# Side-chain swaps in a minibinder against a Sulfitobacter response regulator receiver protein

The site on this Sulfitobacter response regulator receiver protein poses a mixed chemical problem. Aromatic and aliphatic side chains lie among charged groups, amides and loop backbone, so a binder must cover nonpolar surface without stranding the polar atoms beside it.

Target sequence: MRSRSKPSGTCLIIEDSEFDRERLTRIIGKSQHDMQVELAPTLRSARATLSRQRITLILLDNNLPDGLGANFALELANDPKLAQIPVILVSDWPSPFMWEKAQSAGVAFVLSKTEFDSRYVHAVMSLMTTVPRNGAQPTIN

Starting binder, 90 residues: SKKEIKELIEEALSPVRKGEGDAEEYYERIMRKVKKLLEKEGFSDKIIEELIKLMNKYVLYYVFPEKKKASEKELDELYEEIMKFVEENN

Here is the predicted structure of the unmutated complex.
Amino acid sequence: MRSRSKPSGTCLIIEDSEFDRERLTRIIGKSQHDMQVELAPTLRSARATLSRQRITLILLDNNLPDGLGANFALELANDPKLAQIPVILVSDWPSPFMWEKAQSAGVAFVLSKTEFDSRYVHAVMSLMTTVPRNGAQPTIN
Amino acid sequence: SKKEIKELIEEALSPVRKGEGDAEEYYERIMRKVKKLLEKEGFSDKIIEELIKLMNKYVLYYVFPEKKKASEKELDELYEEIMKFVEENN
């Protein structure tokens, strides 16, 4: 087996911290899927990216300069063009506000930033063809 | 300082208690500051995690009132438990 798989898509990382964007990018780089990475420091820039290119996975920080990621996840879930994109929501301080909205938006995982690693990327990408959206987490197999 | 931490916690919780429309966004933003200040003041990750659990228990009564019901007295006691936790741990 000579060649590695071609890039399988693009991950959009929505995170205002340069340090955390670099950390999340490294985690994506360690995944088995060789995805391209796009970075958005704000929700406004994330919307611009989503309007002009295809995104296959969204990593979404909850606390952003121009709003809450959990609210944006709801926005995505209600847009027929974007609702199929799996979302992983991360936070330094998970809260009941965040959990309620994440369940309603059908995000794939809700995690602390310290808990997030490449295992979750693999789980989402392995199940994209049949991933349950409505609050269910993929089974580990 | 512990006084500053407690003031920020009250600032975060007051809009939640009052049911203000921007309470969620304000809470999430202020608690980011609280976490940074706790770390600066030398609170261990374990202690910070326990405080997060207490805070979430308090907030839960306001976010999901149909699932858990607490008297005003019980909520006042939990609030005091949070403040006492900050004062007694470091």

The starting binder meets the target mainly through helices 2 and 3, which face target loops around Asn63, Leu68 and Trp93 and a target helix bearing Pro96, Phe97, Glu100 and Lys101. Each variant is built on the running best and compared with it, and every swapped residue belongs to the binder. All structures and outcomes here are computed, and no affinity is measured.

## Glu24→Asp/Glu28→His

In helix 2, Glu24 lies against target Leu68 and Phe97 and forms a salt bridge with Lys101. Glu28 touches target Leu68 and hydrogen-bonds to Ser95 and, through its own backbone, to Asn63. Our model suggests that the pair of swaps hinders recognition of the target. No reliable pose emerges, so neither the shorter acid nor the imidazole can be singled out.

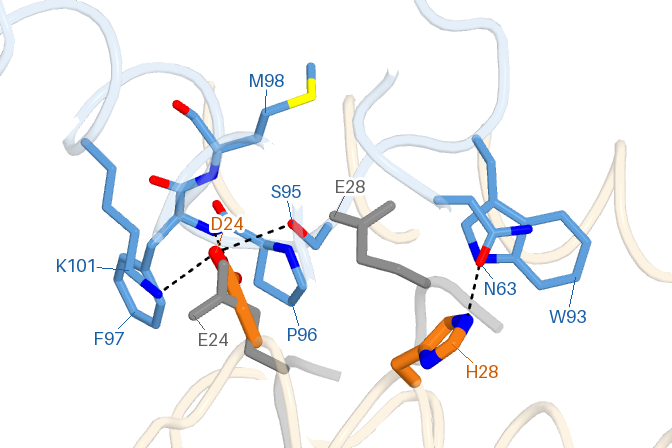
Glu24→Asp/Glu28→His near target Asn63, Ser95, Phe97 and Lys101, with old side chains gray, new ones orange and target residues blue. Here and below, any dashes link polar atoms that lie close in one sampled model; some don't hold up in repeat predictions, and the text doesn't count them.

## Arg32→Val/Ile52→Ala

Arg32, in helix 2, forms a salt bridge with target Asp16, rests against Asn63 and hydrogen-bonds to its backbone. Ile52, in helix 3, contacts target Trp93. Predicted binding is enhanced by these swaps, and the variant becomes the running best.

Val32 still meets Asn63, Ala52 still meets Trp93, and binder Arg29 gains a hydrogen bond to the backbone of target Leu64. Smaller side chains may let the helices seat more comfortably despite the lost salt bridge, although neither swap is tested alone.

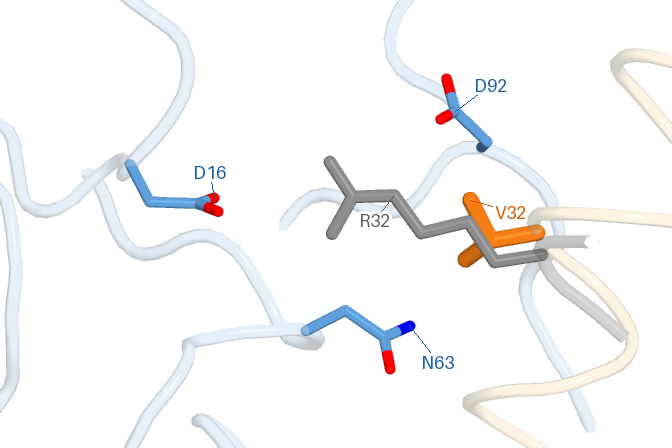
Arg32→Val beside target Asp16, Asn63 and Asp92.

## Glu28→Lys/Met55→Ile

Glu28 bonds to target Asn63 and Ser95, while Met55, in helix 3, lies against Trp93. In this variant, predicted recognition is far poorer, and the binder's placement is uncertain. Reversing a charge near the polar loop could be responsible, as could a rigid, branched side chain beside the indole.

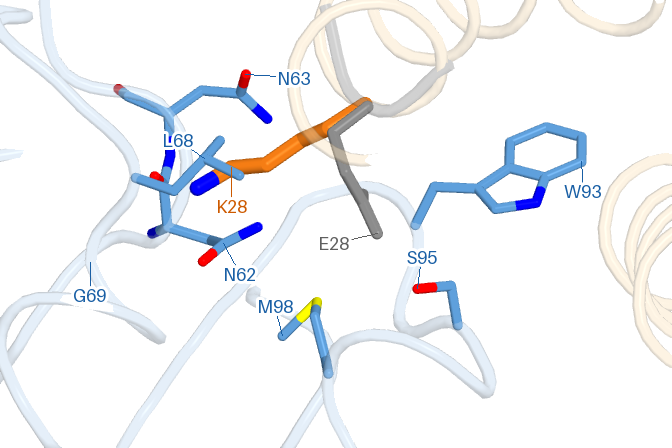
Glu28→Lys, laid onto the earlier design's pose, near target Asn63, Leu68 and Ser95.

## Glu24→Trp/Glu28→Thr

These swaps replace the glutamates that reach target Lys101 and Ser95 and share Leu68. The variant's modelled binding falls far short of the running best. Without a dependable pose, lost charge, tryptophan's bulk and threonine's short reach all remain possible causes.

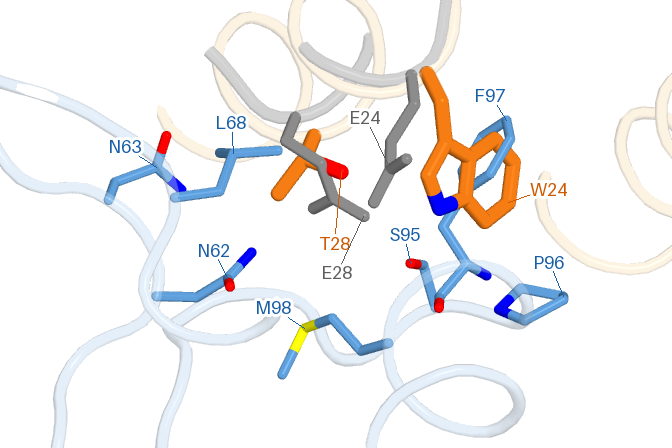
Glu24→Trp/Glu28→Thr, laid onto the earlier design's pose, near target Leu68, Ser95 and Phe97.

## Glu24→Gln

This swap keeps the shape of Glu24, the partner of target Lys101, but removes its charge. With it in place, the target is predicted to be engaged far worse than by the running best. Gln24 still covers Leu68 and Phe97, but the salt bridge to Lys101 becomes a hydrogen bond. With so little else changed, the negative charge appears to be what matters.

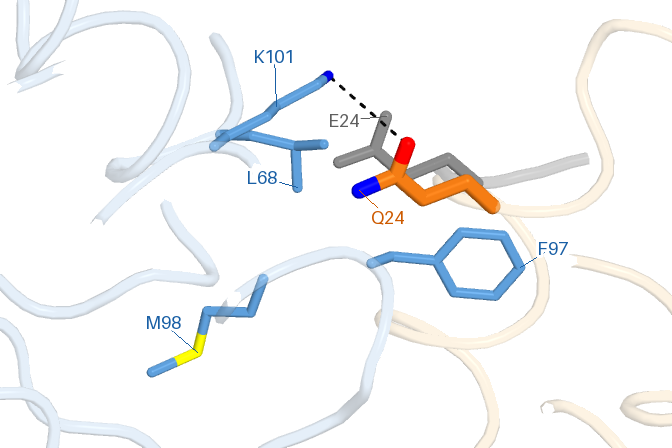
Glu24→Gln with target Leu68, Phe97 and Lys101.

## Arg29→Met

Arg29, in helix 2, donates a hydrogen bond to the backbone of target Leu64. If the binder takes on methionine here, its engagement will likely be preserved. Met29 loses that bond and only grazes Asn63, which suggests that the bond contributes little. The running best stays.

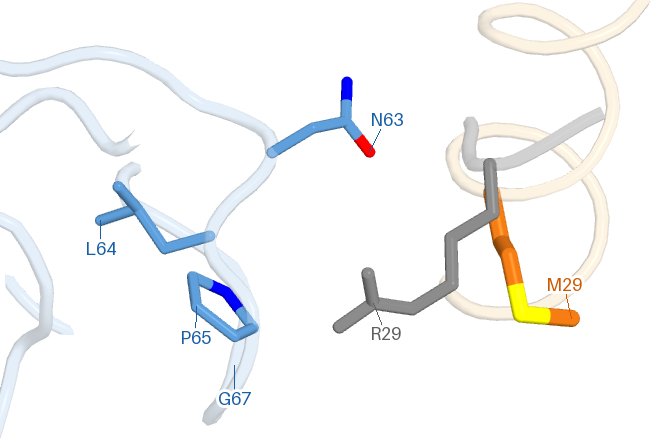
Arg29→Met near target Asn63, Leu64 and Pro65.

## Glu24→Tyr

An aromatic ring replaces the acid that spans target Leu68, Phe97 and Lys101. Our model suggests that this severely hinders recognition. Tyr24 touches those residues, adds Met98 and hydrogen-bonds to Asn62, but the salt bridge is gone, as is a bond from binder Lys35 to the backbone of target Asp92. Broader contact apparently cannot replace the charge pair.

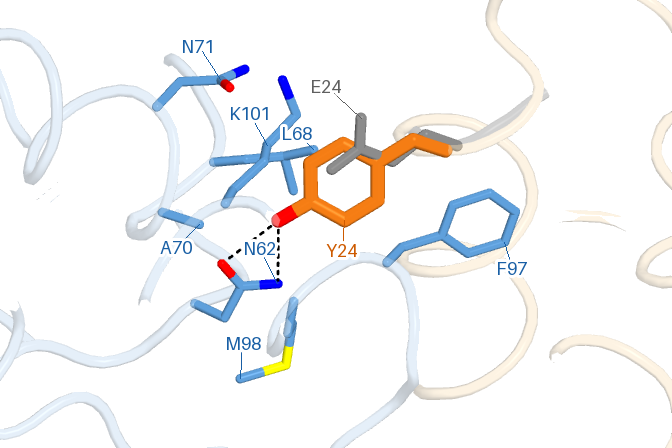
Glu24→Tyr among target Asn62, Leu68, Phe97, Met98 and Lys101.

## Glu24→Asn/Val59→Ile

Glu24 pairs with target Lys101, and Val59, in helix 3, sits against Pro96 and Phe97. Computed binding is diminished by these swaps. Ile59 keeps the same partners, whereas Asn24 retains only Phe97. The short, neutral amide is the likelier cause, although the effect of Ile59 is not isolated.

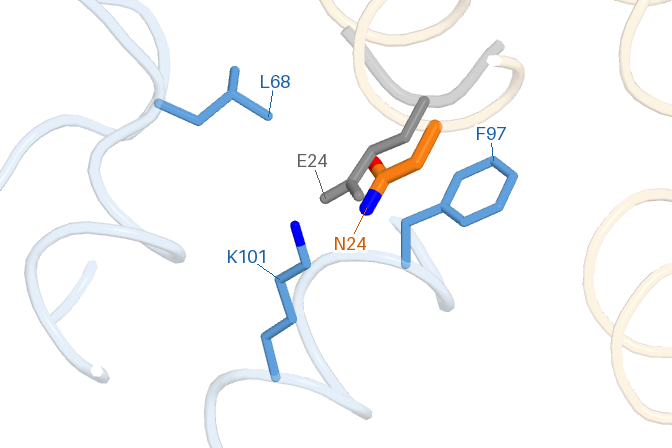
Glu24→Asn near target Leu68, Phe97 and Lys101.

## Val63→Ile

Binder Val63, in helix 3, contacts target Phe97 in the running best. In the isoleucine variant, predicted recognition is essentially intact. Ile63 reaches Pro96 as well as Phe97, but the added nonpolar contact seems to bring no net benefit, and the swap is not kept.

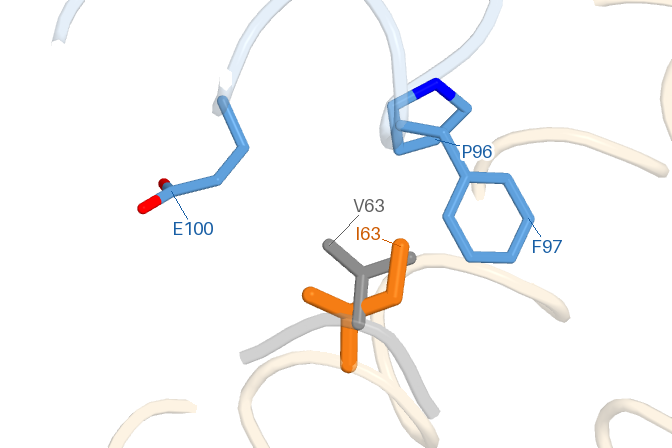
Val63→Ile beside target Pro96, Phe97 and Glu100.

## Glu24→Ile/Lys35→Arg

Glu24 bridges to target Lys101, while Lys35, in helix 2, lies along Asp92 and Trp93 and bonds to the Asp92 backbone. The variant's predicted binding greatly underperforms the running best, and no trustworthy pose results. Losing the acid at position 24 could suffice, so little can be concluded about Arg35.

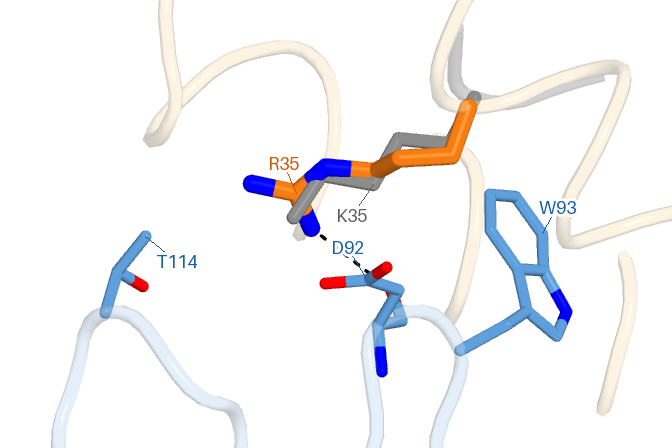
Lys35→Arg near target Asp92, Trp93 and Thr114.

## Glu25→Gln/Leu51→Lys

Glu25, in helix 2, touches target Leu68, and Leu51, in helix 3, touches Trp93. With these swaps, the target is engaged far worse in the model.

Gln25 keeps Leu68, but Lys51 finds no lasting partner. Binder Tyr27 gains contact with target Ser95, while binder Val32 and Lys35 lose their packing against Asn63 and Asp92, respectively. A charge in the nonpolar surroundings of Trp93 plausibly unsettles the interface, though Gln25 may contribute.

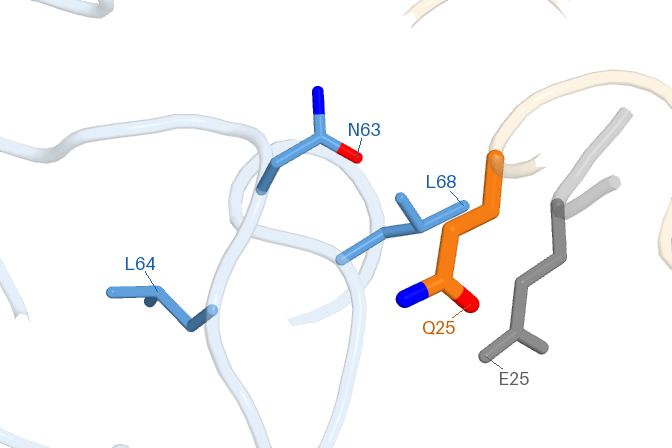
Glu25→Gln near target Asn63, Leu64 and Leu68.

## Glu25→Asn/Glu28→Gln

Both glutamates contact target Leu68, and Glu28 also bonds to Asn63 and Ser95. If the binder takes on these amides, its engagement will likely be preserved.

Asn25 only brushes Leu68. Gln28 keeps Leu68 and the Ser95 bond, touches Met98 and bonds to the Trp93 backbone, while binder Tyr27 gains packing and a hydrogen bond with Trp93. Neither charge seems essential when polar contacts can re-form. The running best is unchanged.

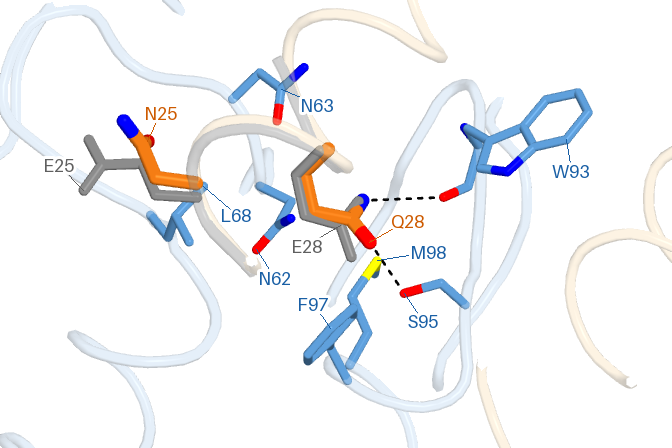
Glu25→Asn/Glu28→Gln near target Leu68, Trp93, Ser95 and Met98.

## Glu24→Met/Asn56→Ile

Glu24 pairs with target Lys101, and Asn56, in helix 3, touches Pro96 and hydrogen-bonds to the backbone of Pro94. Our model suggests that the swaps strongly hinder recognition, leaving the pose unresolved. Neither nonpolar replacement can supply the original polar interaction, but their separate costs are unknown.

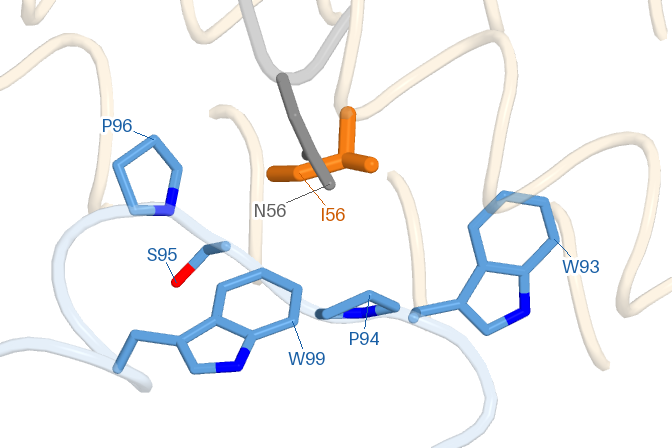
Asn56→Ile near target Pro94, Ser95 and Pro96.

## Val63→Ala

Here the binder valine facing target Phe97 is trimmed to alanine. Predicted binding is enhanced by the swap, and the variant becomes the running best. Ala63 still touches Phe97, and the adjacent binder loop residue Phe64 now reaches that ring too. Isoleucine's extra bulk is tolerated but unrewarded here, whereas alanine may make room for the two aromatic rings to meet.

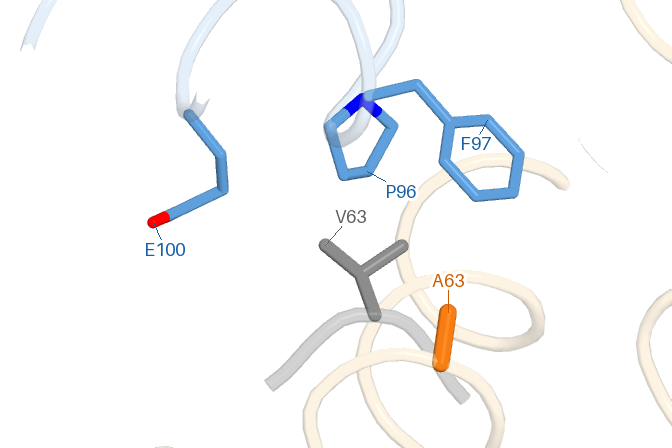
Val63→Ala beside target Pro96, Phe97 and Glu100.

## Met31→Phe

Met31, in helix 2, rests against target Trp93. In the phenylalanine variant, predicted recognition is poorer. Phe31 contacts Trp93, as binder Glu49 now does, but binder Leu38 and Leu51 lose it, and Lys35 loses its bond to the target Asp92 backbone. The rigid ring probably disturbs the fit of neighboring side chains around the indole.

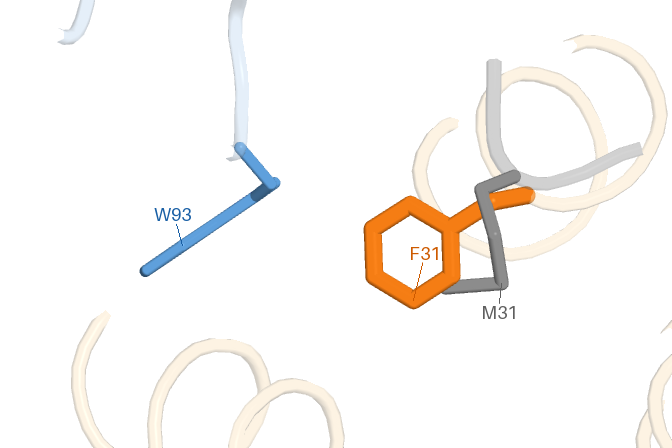
Met31→Phe against target Trp93.

## Glu28→Asp/Met31→Thr

These swaps shorten the side chains that meet target Ser95 and Trp93, respectively. The variant's modelled binding parallels the running best, and it is not carried forward.

Asp28 hydrogen-bonds to target Asn62 and Ser95, and Thr31 keeps Trp93. Binder Tyr27 bonds to Trp93 and touches Ser95, and Arg29 bonds to Asn63. These gains may offset the contacts that binder Glu25, Leu38 and Lys67 lose with target Leu68, Trp93 and Glu100, respectively.

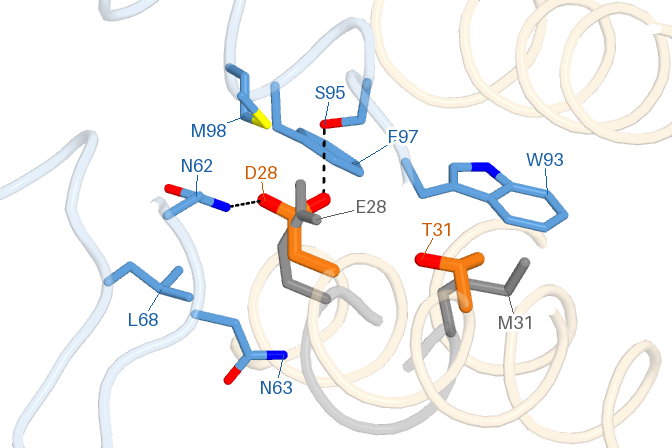
Glu28→Asp/Met31→Thr near target Asn62, Trp93 and Ser95.

## Ser14→Glu/Met31→Thr

Ser14, in helix 1, has no persistent target contact, while Met31 meets Trp93. With these swaps, the target is predicted to be engaged worse than by the running best.

Glu14 also stays off the target, and Thr31 keeps Trp93. Binder Tyr27 gains target Ser95 and Val34 gains Trp93, but Glu24, Glu25 and Leu38 lose packing against Lys101, Leu68 and Trp93, respectively. Thr31 may need Asp28 to compensate, or Glu14 may act indirectly, and the contacts do not decide between these explanations.

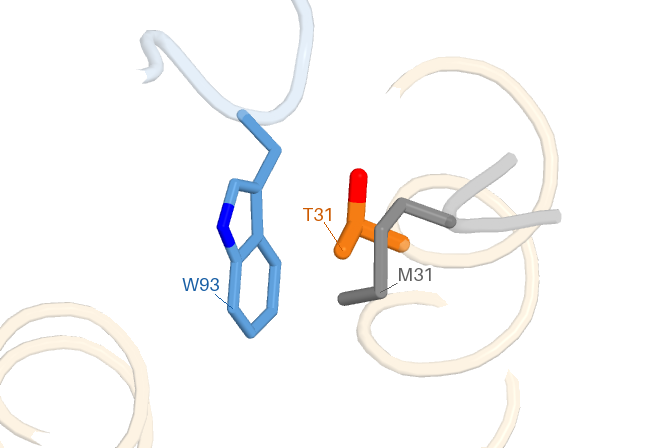
Met31→Thr against target Trp93.

## The final design and what the site favors

The best design carries Arg32→Val/Ile52→Ala/Val63→Ala. Its interface is modelled with confidence, and its predicted binding is far better than that of the starting binder.

Final sequence: SKKEIKELIEEALSPVRKGEGDAEEYYERIMVKVKKLLEKEGFSDKIIEELAKLMNKYVLYYAFPEKKKASEKELDELYEEIMKFVEENN

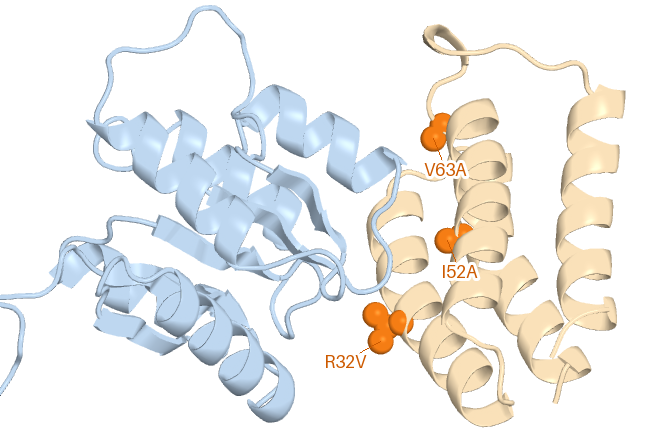
The whole final complex, with the target pale blue, the binder pale orange and side chains that differ from the start shown as orange spheres.

The predictions most clearly favor glutamate at binder position 24, long enough to cover target Leu68 and Phe97 and charged to pair with Lys101. Every variant that replaces it fares worse. Binder Lys35 and Lys67 also form salt bridges, with target Asp92 and Glu100, and Asn56 bonds to the Pro94 backbone, although none is tested alone. Position 28 tolerates glutamate, glutamine or aspartate in the combinations tried, each bonding to target Ser95.

The nonpolar interface centers on target Trp93, enclosed by binder Met31, Leu38, Ile48, Leu51, Ala52 and Met55, and on target Pro96 and Phe97, covered by binder Val16, Tyr27, Val59, Leu60, Ala63 and Phe64. The predictions favor aliphatic side chains around Trp93, alanine at position 63, and the smaller Val32 and Ala52 as a pair. They argue against neutralizing position 24, placing phenylalanine at 31 and, less certainly, introducing lysine at 28 or 51.